Replacements in a minibinder against Tai4

The target is Tai4, a type VI secretion system amidase immunity protein from Neisseria, or possibly one domain of it: MKQMLSIFLLLAIYILPAHAQQDSLLERRKLLQNWGFSHCLYHFGEGKWLKEDVGAASGVYFQAGGHQAPAYQAIKKFINNAMINSKETDSQNNKLIFYKCLKIYNSNEYKRMIKKMDKYS

The starting design is a minibinder of 74 residues: MKKLKELLRKFERSPKIGANTRRRLREALKKYETAVENGEDTSETKDELEVVIESLPGGAITKEQAEEALALLD

Here is the predicted structure of the unmutated complex.
Amino acid sequence: MKQMLSIFLLLAIYILPAHAQQDSLLERRKLLQNWGFSHCLYHFGEGKWLKEDVGAASGVYFQAGGHQAPAYQAIKKFINNAMINSKETDSQNNKLIFYKCLKIYNSNEYKRMIKKMDKYS
Amino acid sequence: MKKLKELLRKFERSPKIGANTRRRLREALKKYETAVENGEDTSETKDELEVVIESLPGGAITKEQAEEALALLD
């Protein structure tokens, strides 16, 4: 009985600090990930109102973020390359910028790129 | 380079710039300056500095200030 309680307490001590570090890492990744979406809409989007709002949003995520500048440069390049290579239009030749930016945001390739940026965090 | 550095130093001194953002700006500028001084290719260091400058307007500087700095970088 006492032996099982000691083992549980030791596991809790080890697990609790690891959860706190994991939460901080996930938050930093989310901030970089959201910065990238804001950048995508800022760079490729049209309309003064939209560009002003997403430009401000990118500044919020950048200021709160935990990565060094090379991470933001790498994400910018990844998104720009993905957008330039995206040739989707609808039957009315709409550019579909919001759709494309969101598709990149949800992609496994982008999530892997975000994880690779941990080296700059 | 002289005018660019003077302008970016003003950004670094802004009371609204966070410590992490100030460090990012200082480091990106140093990398770019070093590449220019050594006659090295500047495409990567210029892009890095541009990203930092473009990301400042959300509270640290005005949009007009960022555009001025980007114009000096081109």

The site on the target includes Trp35, Glu52, Gly59, Phe62, Gln63, Ala69, Pro70, Tyr72, Gln73, Lys76 and Lys77 in helices, and Gly65, Gly66, His67 and Gln68 in a loop. Nothing here is measured in a laboratory: all structures and outcomes are computed. Each design carries replacements in the binder and is compared with the incumbent, the best design so far. The first incumbent is the starting design, which the prediction cannot place on the target with confidence.

We begin with E44D in the binder's third helix, which leaves the modelled interface about the same. Aspartate keeps the negative charge of glutamate on a shorter side chain. Neither version has a reliable position on the target, and the incumbent stays.

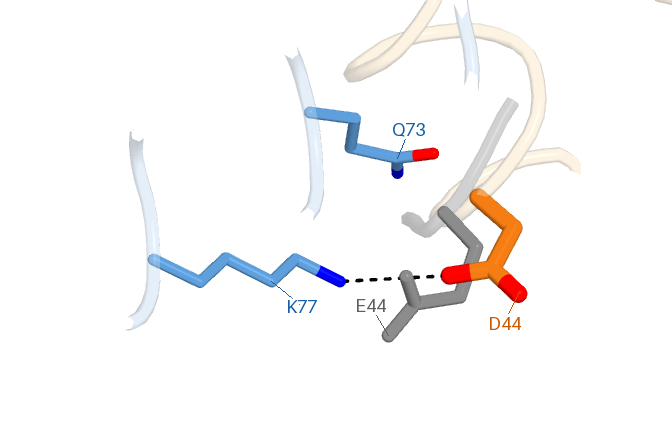
E44D near the target's Gln73 and Lys77, with the old side chain in gray, the new one in orange and target residues in blue. These views use one predicted model apiece and draw its polar contacts as dashes; a bond that most other predictions lack is treated as absent in the text.

With S55K, also in the third helix, the modelled interface deteriorates. A small hydroxyl side chain becomes long and positively charged, but there are no dependable contacts to explain the result.

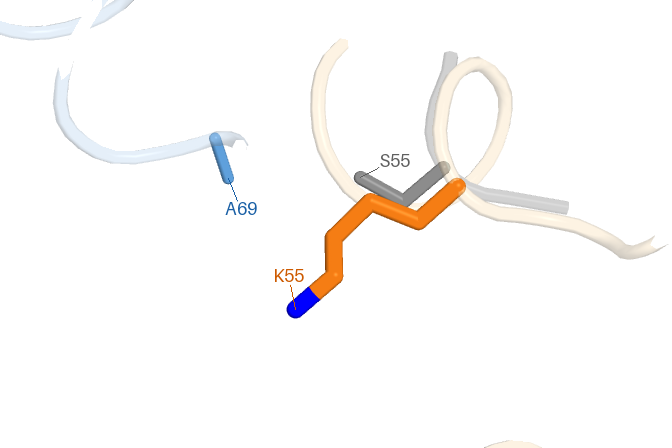
S55K near the target's Ala69, with the old binder laid onto the new pose.

K31F, in the second helix, makes the modelled interface deteriorate. An aromatic ring replaces a charged group, and the binder's placement remains uncertain.

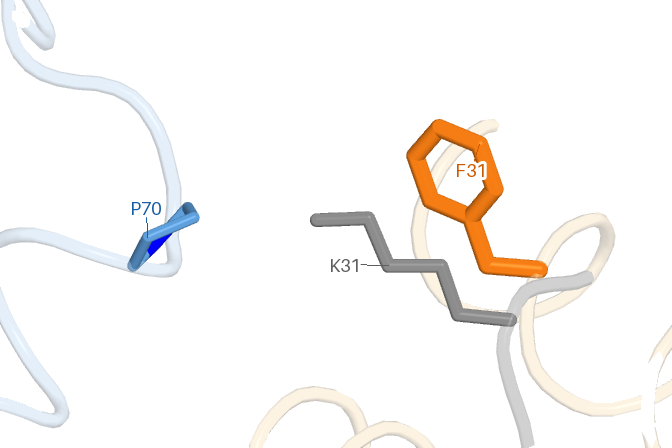
K31F near the target's Pro70.

Next comes T21L in the same helix, and the modelled interface deteriorates. Leucine adds nonpolar bulk and removes a hydroxyl, though no trustworthy contacts show whether either matters.

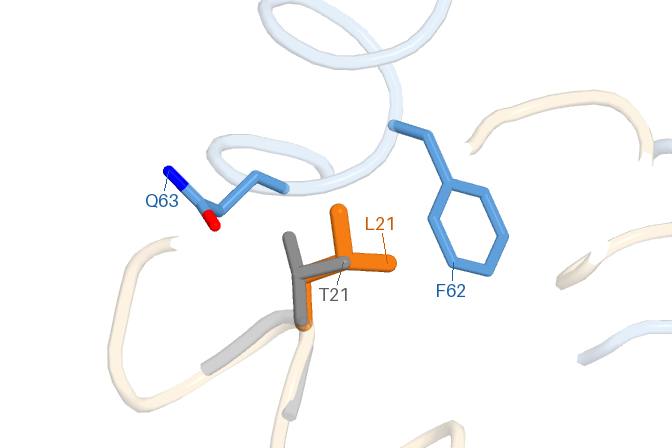
T21L near the target's Phe62 and Gln63, with the old binder laid onto the new pose.

Under R24Y, also in the second helix, the modelled interface deteriorates. Trading flexible, charged arginine for a rigid ring does not settle the binder, so the cause is unclear.

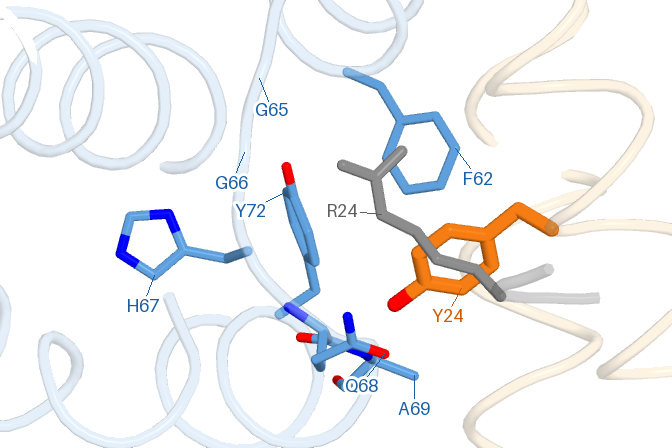
R24Y near the target's Phe62, Tyr72 and the stretch from Gly65 to Ala69.

E54Q, in the third helix, brings a deterioration of the modelled interface. It removes a negative charge while preserving shape, but again no firm contacts are available to interpret. The starting design remains the incumbent.

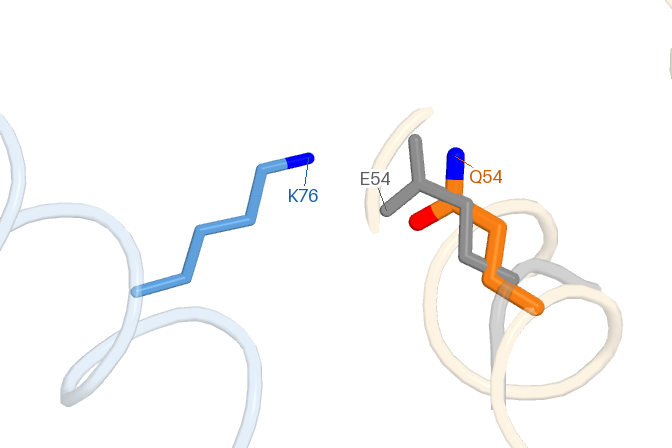
E54Q near the target's Lys76.

The pair E44R/S55G leaves the modelled interface essentially unchanged. Some contacts do appear: Arg44 grazes the target's Gln73, and the backbone of Gly55 forms a hydrogen bond to the target's Gln63. They bring no overall gain, and neither replacement is kept.

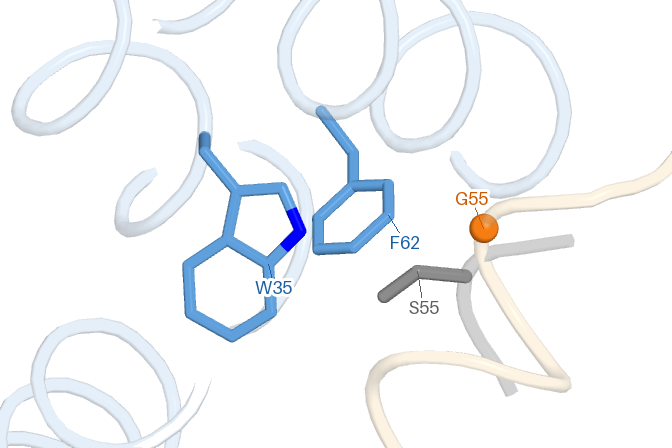
S55G near the target's Trp35 and Phe62.

With E48Q, in the third helix, the modelled interface improves greatly. The binder now has a defined position, in which Gln48 packs against the target's Ala69, Pro70 and Gln73 and forms a hydrogen bond to Gln73. Glutamine is nearly the same shape as glutamate, but it is neutral and can donate hydrogen bonds as well as accept them. A plausible reading is that a charge is costly to bury against alanine and proline, whereas an amide fits there and pairs with the target's amide. This design becomes the incumbent.

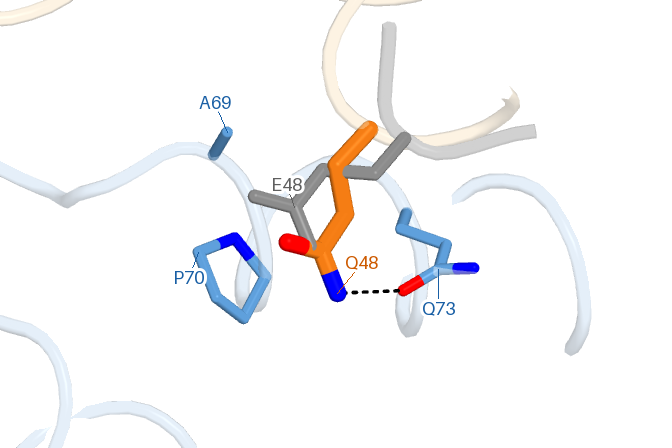
E48Q with the target's Ala69, Pro70 and Gln73.

One helical turn further along, V51I improves the modelled interface. Val51 already rests against the target's Trp35, Tyr72 and Lys76, and Ile51 keeps these partners while also reaching Gln73. The extra carbon probably fills more of the space beside the two aromatic rings. Elsewhere, the binder's Glu27 gains a hydrogen bond to the target's Gln68, and the binder's Asp47 stops packing against Gln73. The new incumbent carries E48Q/V51I.

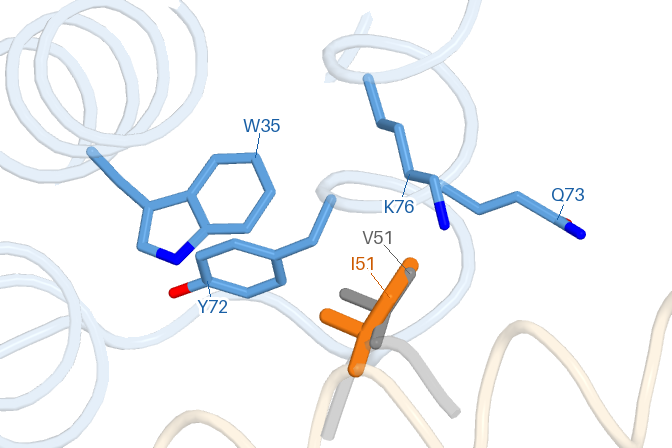
V51I with the target's Trp35, Tyr72, Gln73 and Lys76.

Q48D/I51V causes the modelled interface to deteriorate sharply. The binder loses its defined position, and with it the contacts of both Gln48 and Ile51. Since valine at 51 has already supported a defined position alongside Gln48, aspartate is the likely main cause. Both acids tried at 48 leave the binder unplaced, which suggests that this patch disfavors negative charge.

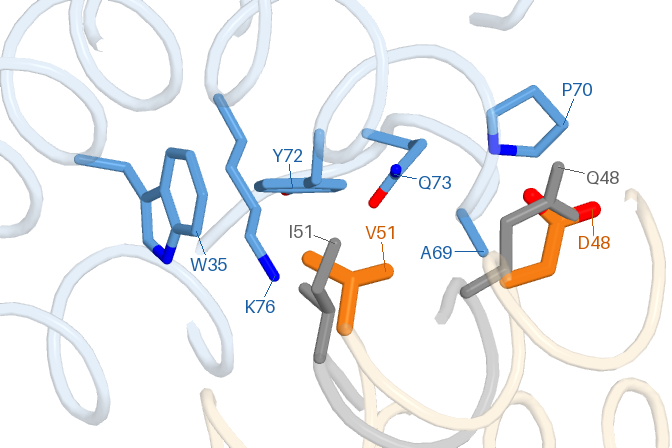
Q48D/I51V with the target's Trp35, Ala69, Pro70, Tyr72, Gln73 and Lys76.

For T21A, the modelled interface deteriorates severely. Thr21 only brushes the target's Phe62 and Gln63, while Ala21 packs against Phe62. The binder's Arg24 and Leu56 also gain packing, against the target's Tyr72 and Phe62 respectively. However, hydrogen bonds disappear from the binder's Arg24, Glu27 and Ser55 backbone to the target's Tyr72, Gln68 and Gln63, in that order. Threonine may help seat the binder so that these bonds can form. The incumbent stands.

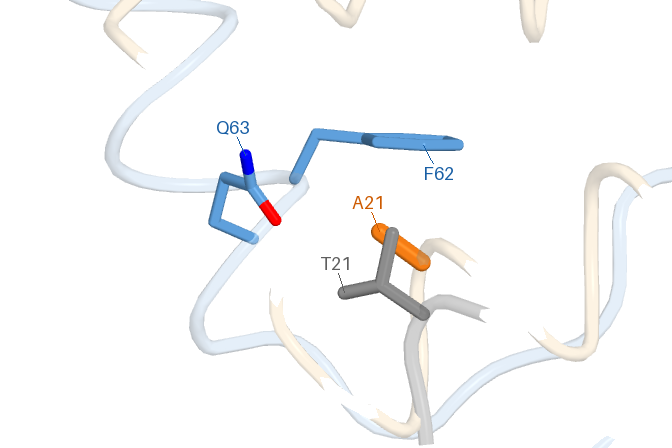
T21A with the target's Phe62 and Gln63.

K16P, in a binder loop, makes the modelled interface deteriorate. Neither residue touches the target consistently, so contacts do not explain this. Proline restricts the backbone and might alter the loop leading into the second helix. It is not kept.

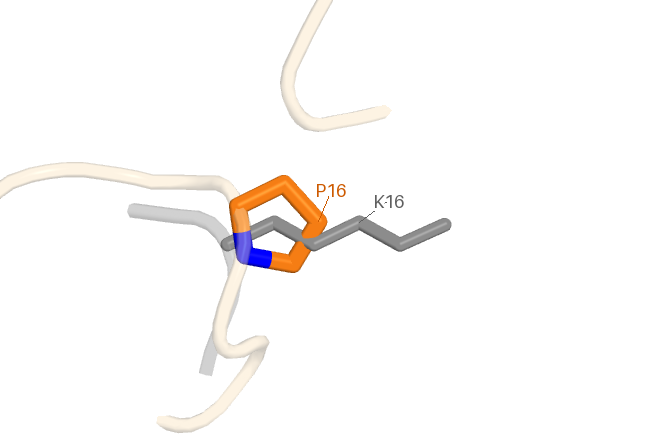
K16P, with no target residue close enough to be drawn.

When the replacement is S55T, the modelled interface deteriorates steeply. Both residues pack against the target's Phe62, but Thr55 lacks the hydrogen bond that the backbone of Ser55 makes to the target's Gln63. Threonine's added methyl group branches close to the main chain and may push this end of the helix out of position. Serine stays.

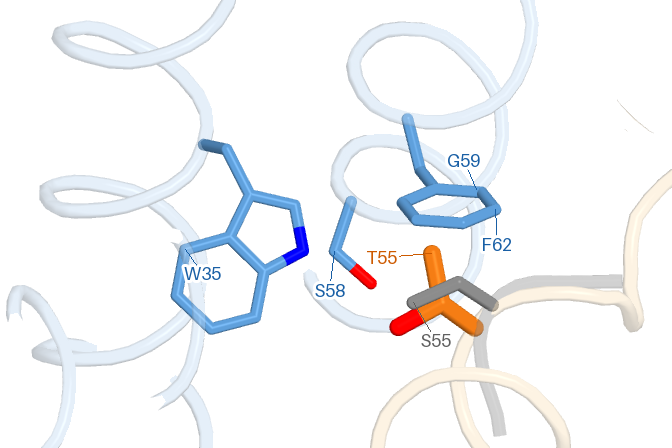
S55T with the target's Trp35, Ser58, Gly59 and Phe62.

With T21S/E44D, the modelled interface deteriorates. Ser21 skims the target's Phe62 and Gln63 much as threonine does. Asp44 preserves what Glu44 has in the incumbent: side-chain and backbone hydrogen bonds to the target's Gln73, and a salt bridge with its Lys77. The binder's Asp47 regains packing against Gln73, while its Glu27 loses the bond to Gln68. That bond also vanishes with T21A, which casts suspicion on position 21, but the pair does not separate the two effects. Neither is carried forward.

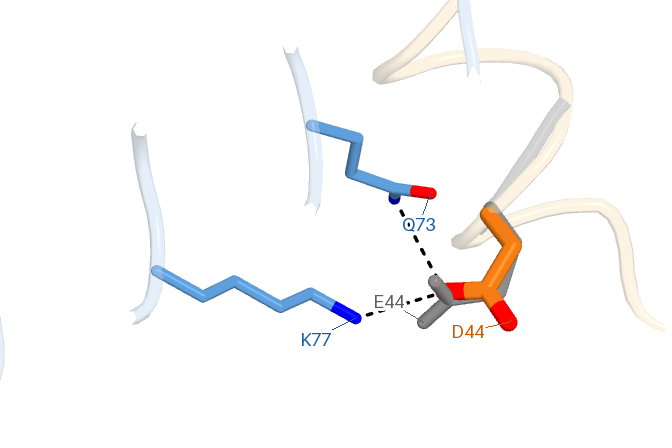
E44D with the target's Gln73 and Lys77.

E27D/G59A produces no appreciable change in the modelled interface. The shorter Asp27 gives up the hydrogen bond to the target's Gln68 and only just reaches it. In the binder's loop after the third helix, Ala59 touches the target's Gln63 as lightly as glycine does. The Gln68 bond therefore seems dispensable, unless alanine compensates, and its loss alone may not explain the results at position 21. The incumbent is retained.

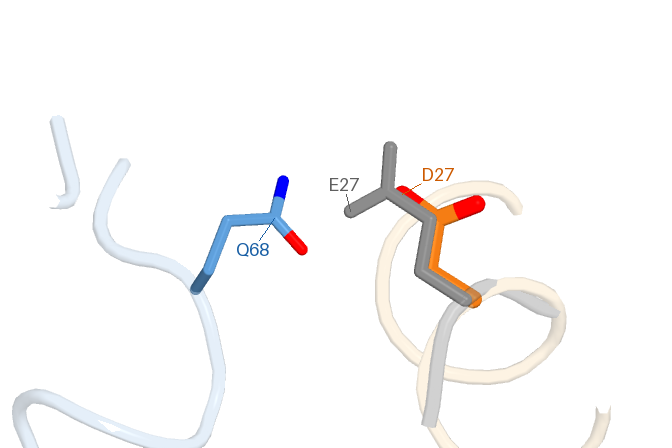
E27D with the target's Gln68.

Under E44K/I51A, the modelled interface deteriorates drastically. The binder can no longer be placed reliably. Lysine would put a positive charge where Glu44 pairs with the target's Lys77, and alanine would remove most of the side chain that lies against the target's Trp35 and Tyr72. Either could be responsible, and both are dropped.

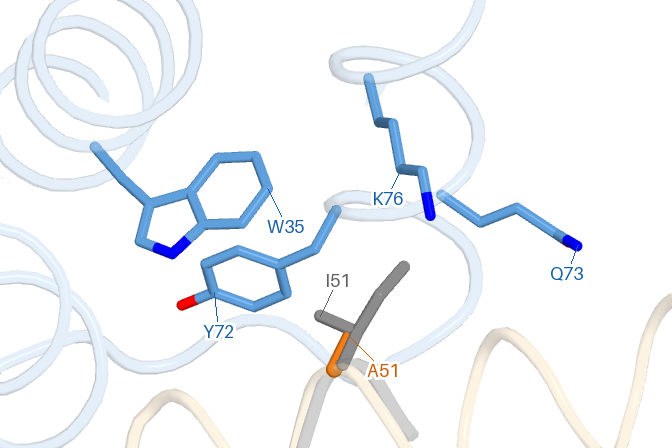
I51A with the target's Trp35, Tyr72, Gln73 and Lys76, the variant laid onto the earlier design's pose.

A60Y, in the loop after the third helix, leads the modelled interface to deteriorate. Ala60 has only a marginal contact with the target's Gln63, whereas Tyr60 both packs against it and forms a hydrogen bond to it. These added contacts do not account for the outcome, and they remind us that more contact need not mean a better design. Alanine remains.

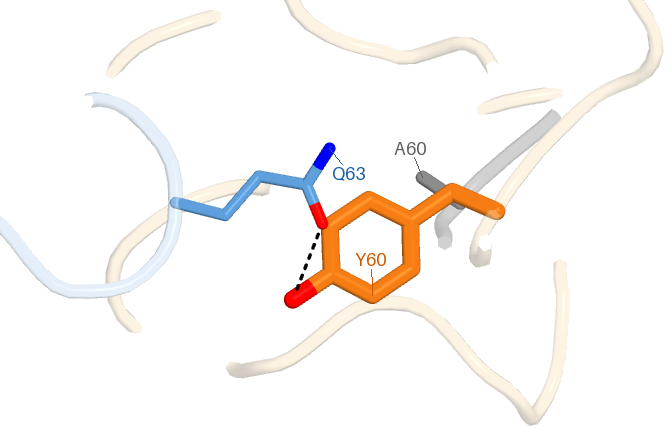
A60Y with the target's Gln63.

With R24V/E44D, the modelled interface improves. Arg24 makes hydrogen bonds to the backbone of the target's Phe62, Gly65 and His67 and to its Tyr72, and packs against Phe62 and Gln68. Val24 keeps only the packing. Asp44 retains the salt bridge with the target's Lys77 and the side-chain bond to Gln73, and exchanges its backbone bond for packing against Gln73, which the binder's Asp47 now packs against too.

Perhaps a compact side chain at 24 lets the helices sit more comfortably than a bulky arginine or tyrosine. E44D has brought no gain in earlier designs, but valine is never tried alone, so the credit belongs to the pair. Both enter the incumbent.

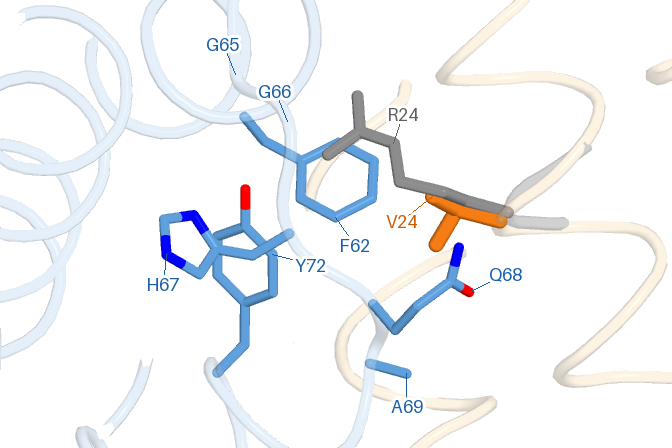
R24V with the target's Phe62, Tyr72 and the stretch from Gly65 to Ala69.

On this new background, S55T makes the modelled interface deteriorate. Ser55 here forms a hydrogen bond to the target's Trp35, packs against Phe62 and bonds through its backbone to Gln63. Thr55 keeps the first two contacts and adds a bond to the target's Ser58, but loses the one to Gln63. The binder's Thr21, Leu56 and Pro57 lose their bonds to Gln63 as well. A new backbone bond from the binder's Gly18 to Gln63, and packing of Thr21 and Leu56 against Phe62, evidently do not compensate. As before, the extra methyl seems to disturb the arrangement around Gln63, and serine is retained.

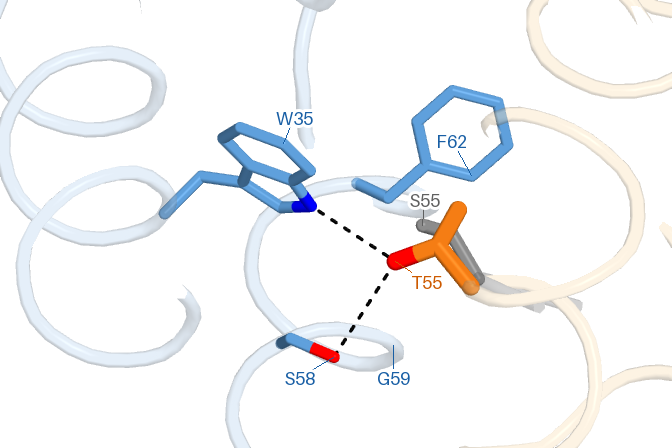
S55T with the target's Trp35, Ser58, Gly59 and Phe62.

The best design overall carries R24V/E44D/E48Q/V51I, and its modelled interface is confidently predicted and greatly improved over the start: MKKLKELLRKFERSPKIGANTRRVLREALKKYETAVENGEDTSDTKDQLEIVIESLPGGAITKEQAEEALALLD

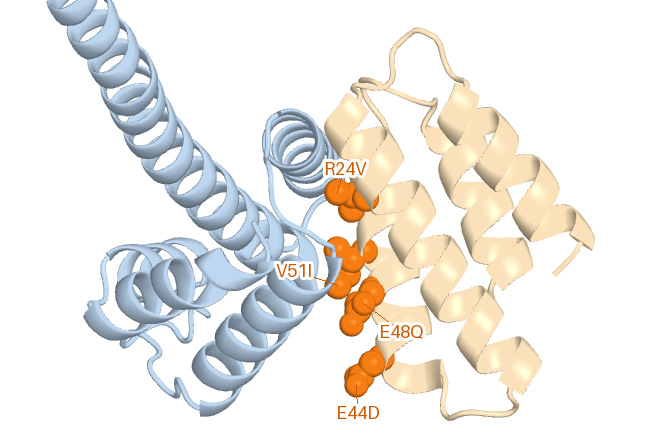
The final complex, with the target in pale blue, the binder in pale orange and side chains that differ from the start as orange spheres.

The predictions favor a binder whose third helix carries most of the interface. Position 48 is best served by a neutral amide against the target's Ala69, Pro70 and Gln73, and position 51 by a branched hydrophobic side chain, preferably isoleucine, against Trp35 and Tyr72. Acids at binder positions 44 and 47 pair with the target's Lys77 and Lys76 and bond to Gln73. A small serine at 55 joins the binder's Val52 against Phe62, while the backbones of binder residues 55, 56, 57 and 60 bond to the target's Gln63.

On the second helix, the predictions favor threonine at 21, which bonds to the backbone of the target's Gln63, and valine at 24 against Phe62 and Gln68, at least in combination with Asp44. The binder's Asn20 and Glu27 add bonds to the target's Gly65 backbone and Gln68. They disfavor an acid at 48, threonine or lysine at 55, leucine or alanine at 21, proline at 16, tyrosine at 60, and lysine at 44 combined with alanine at 51.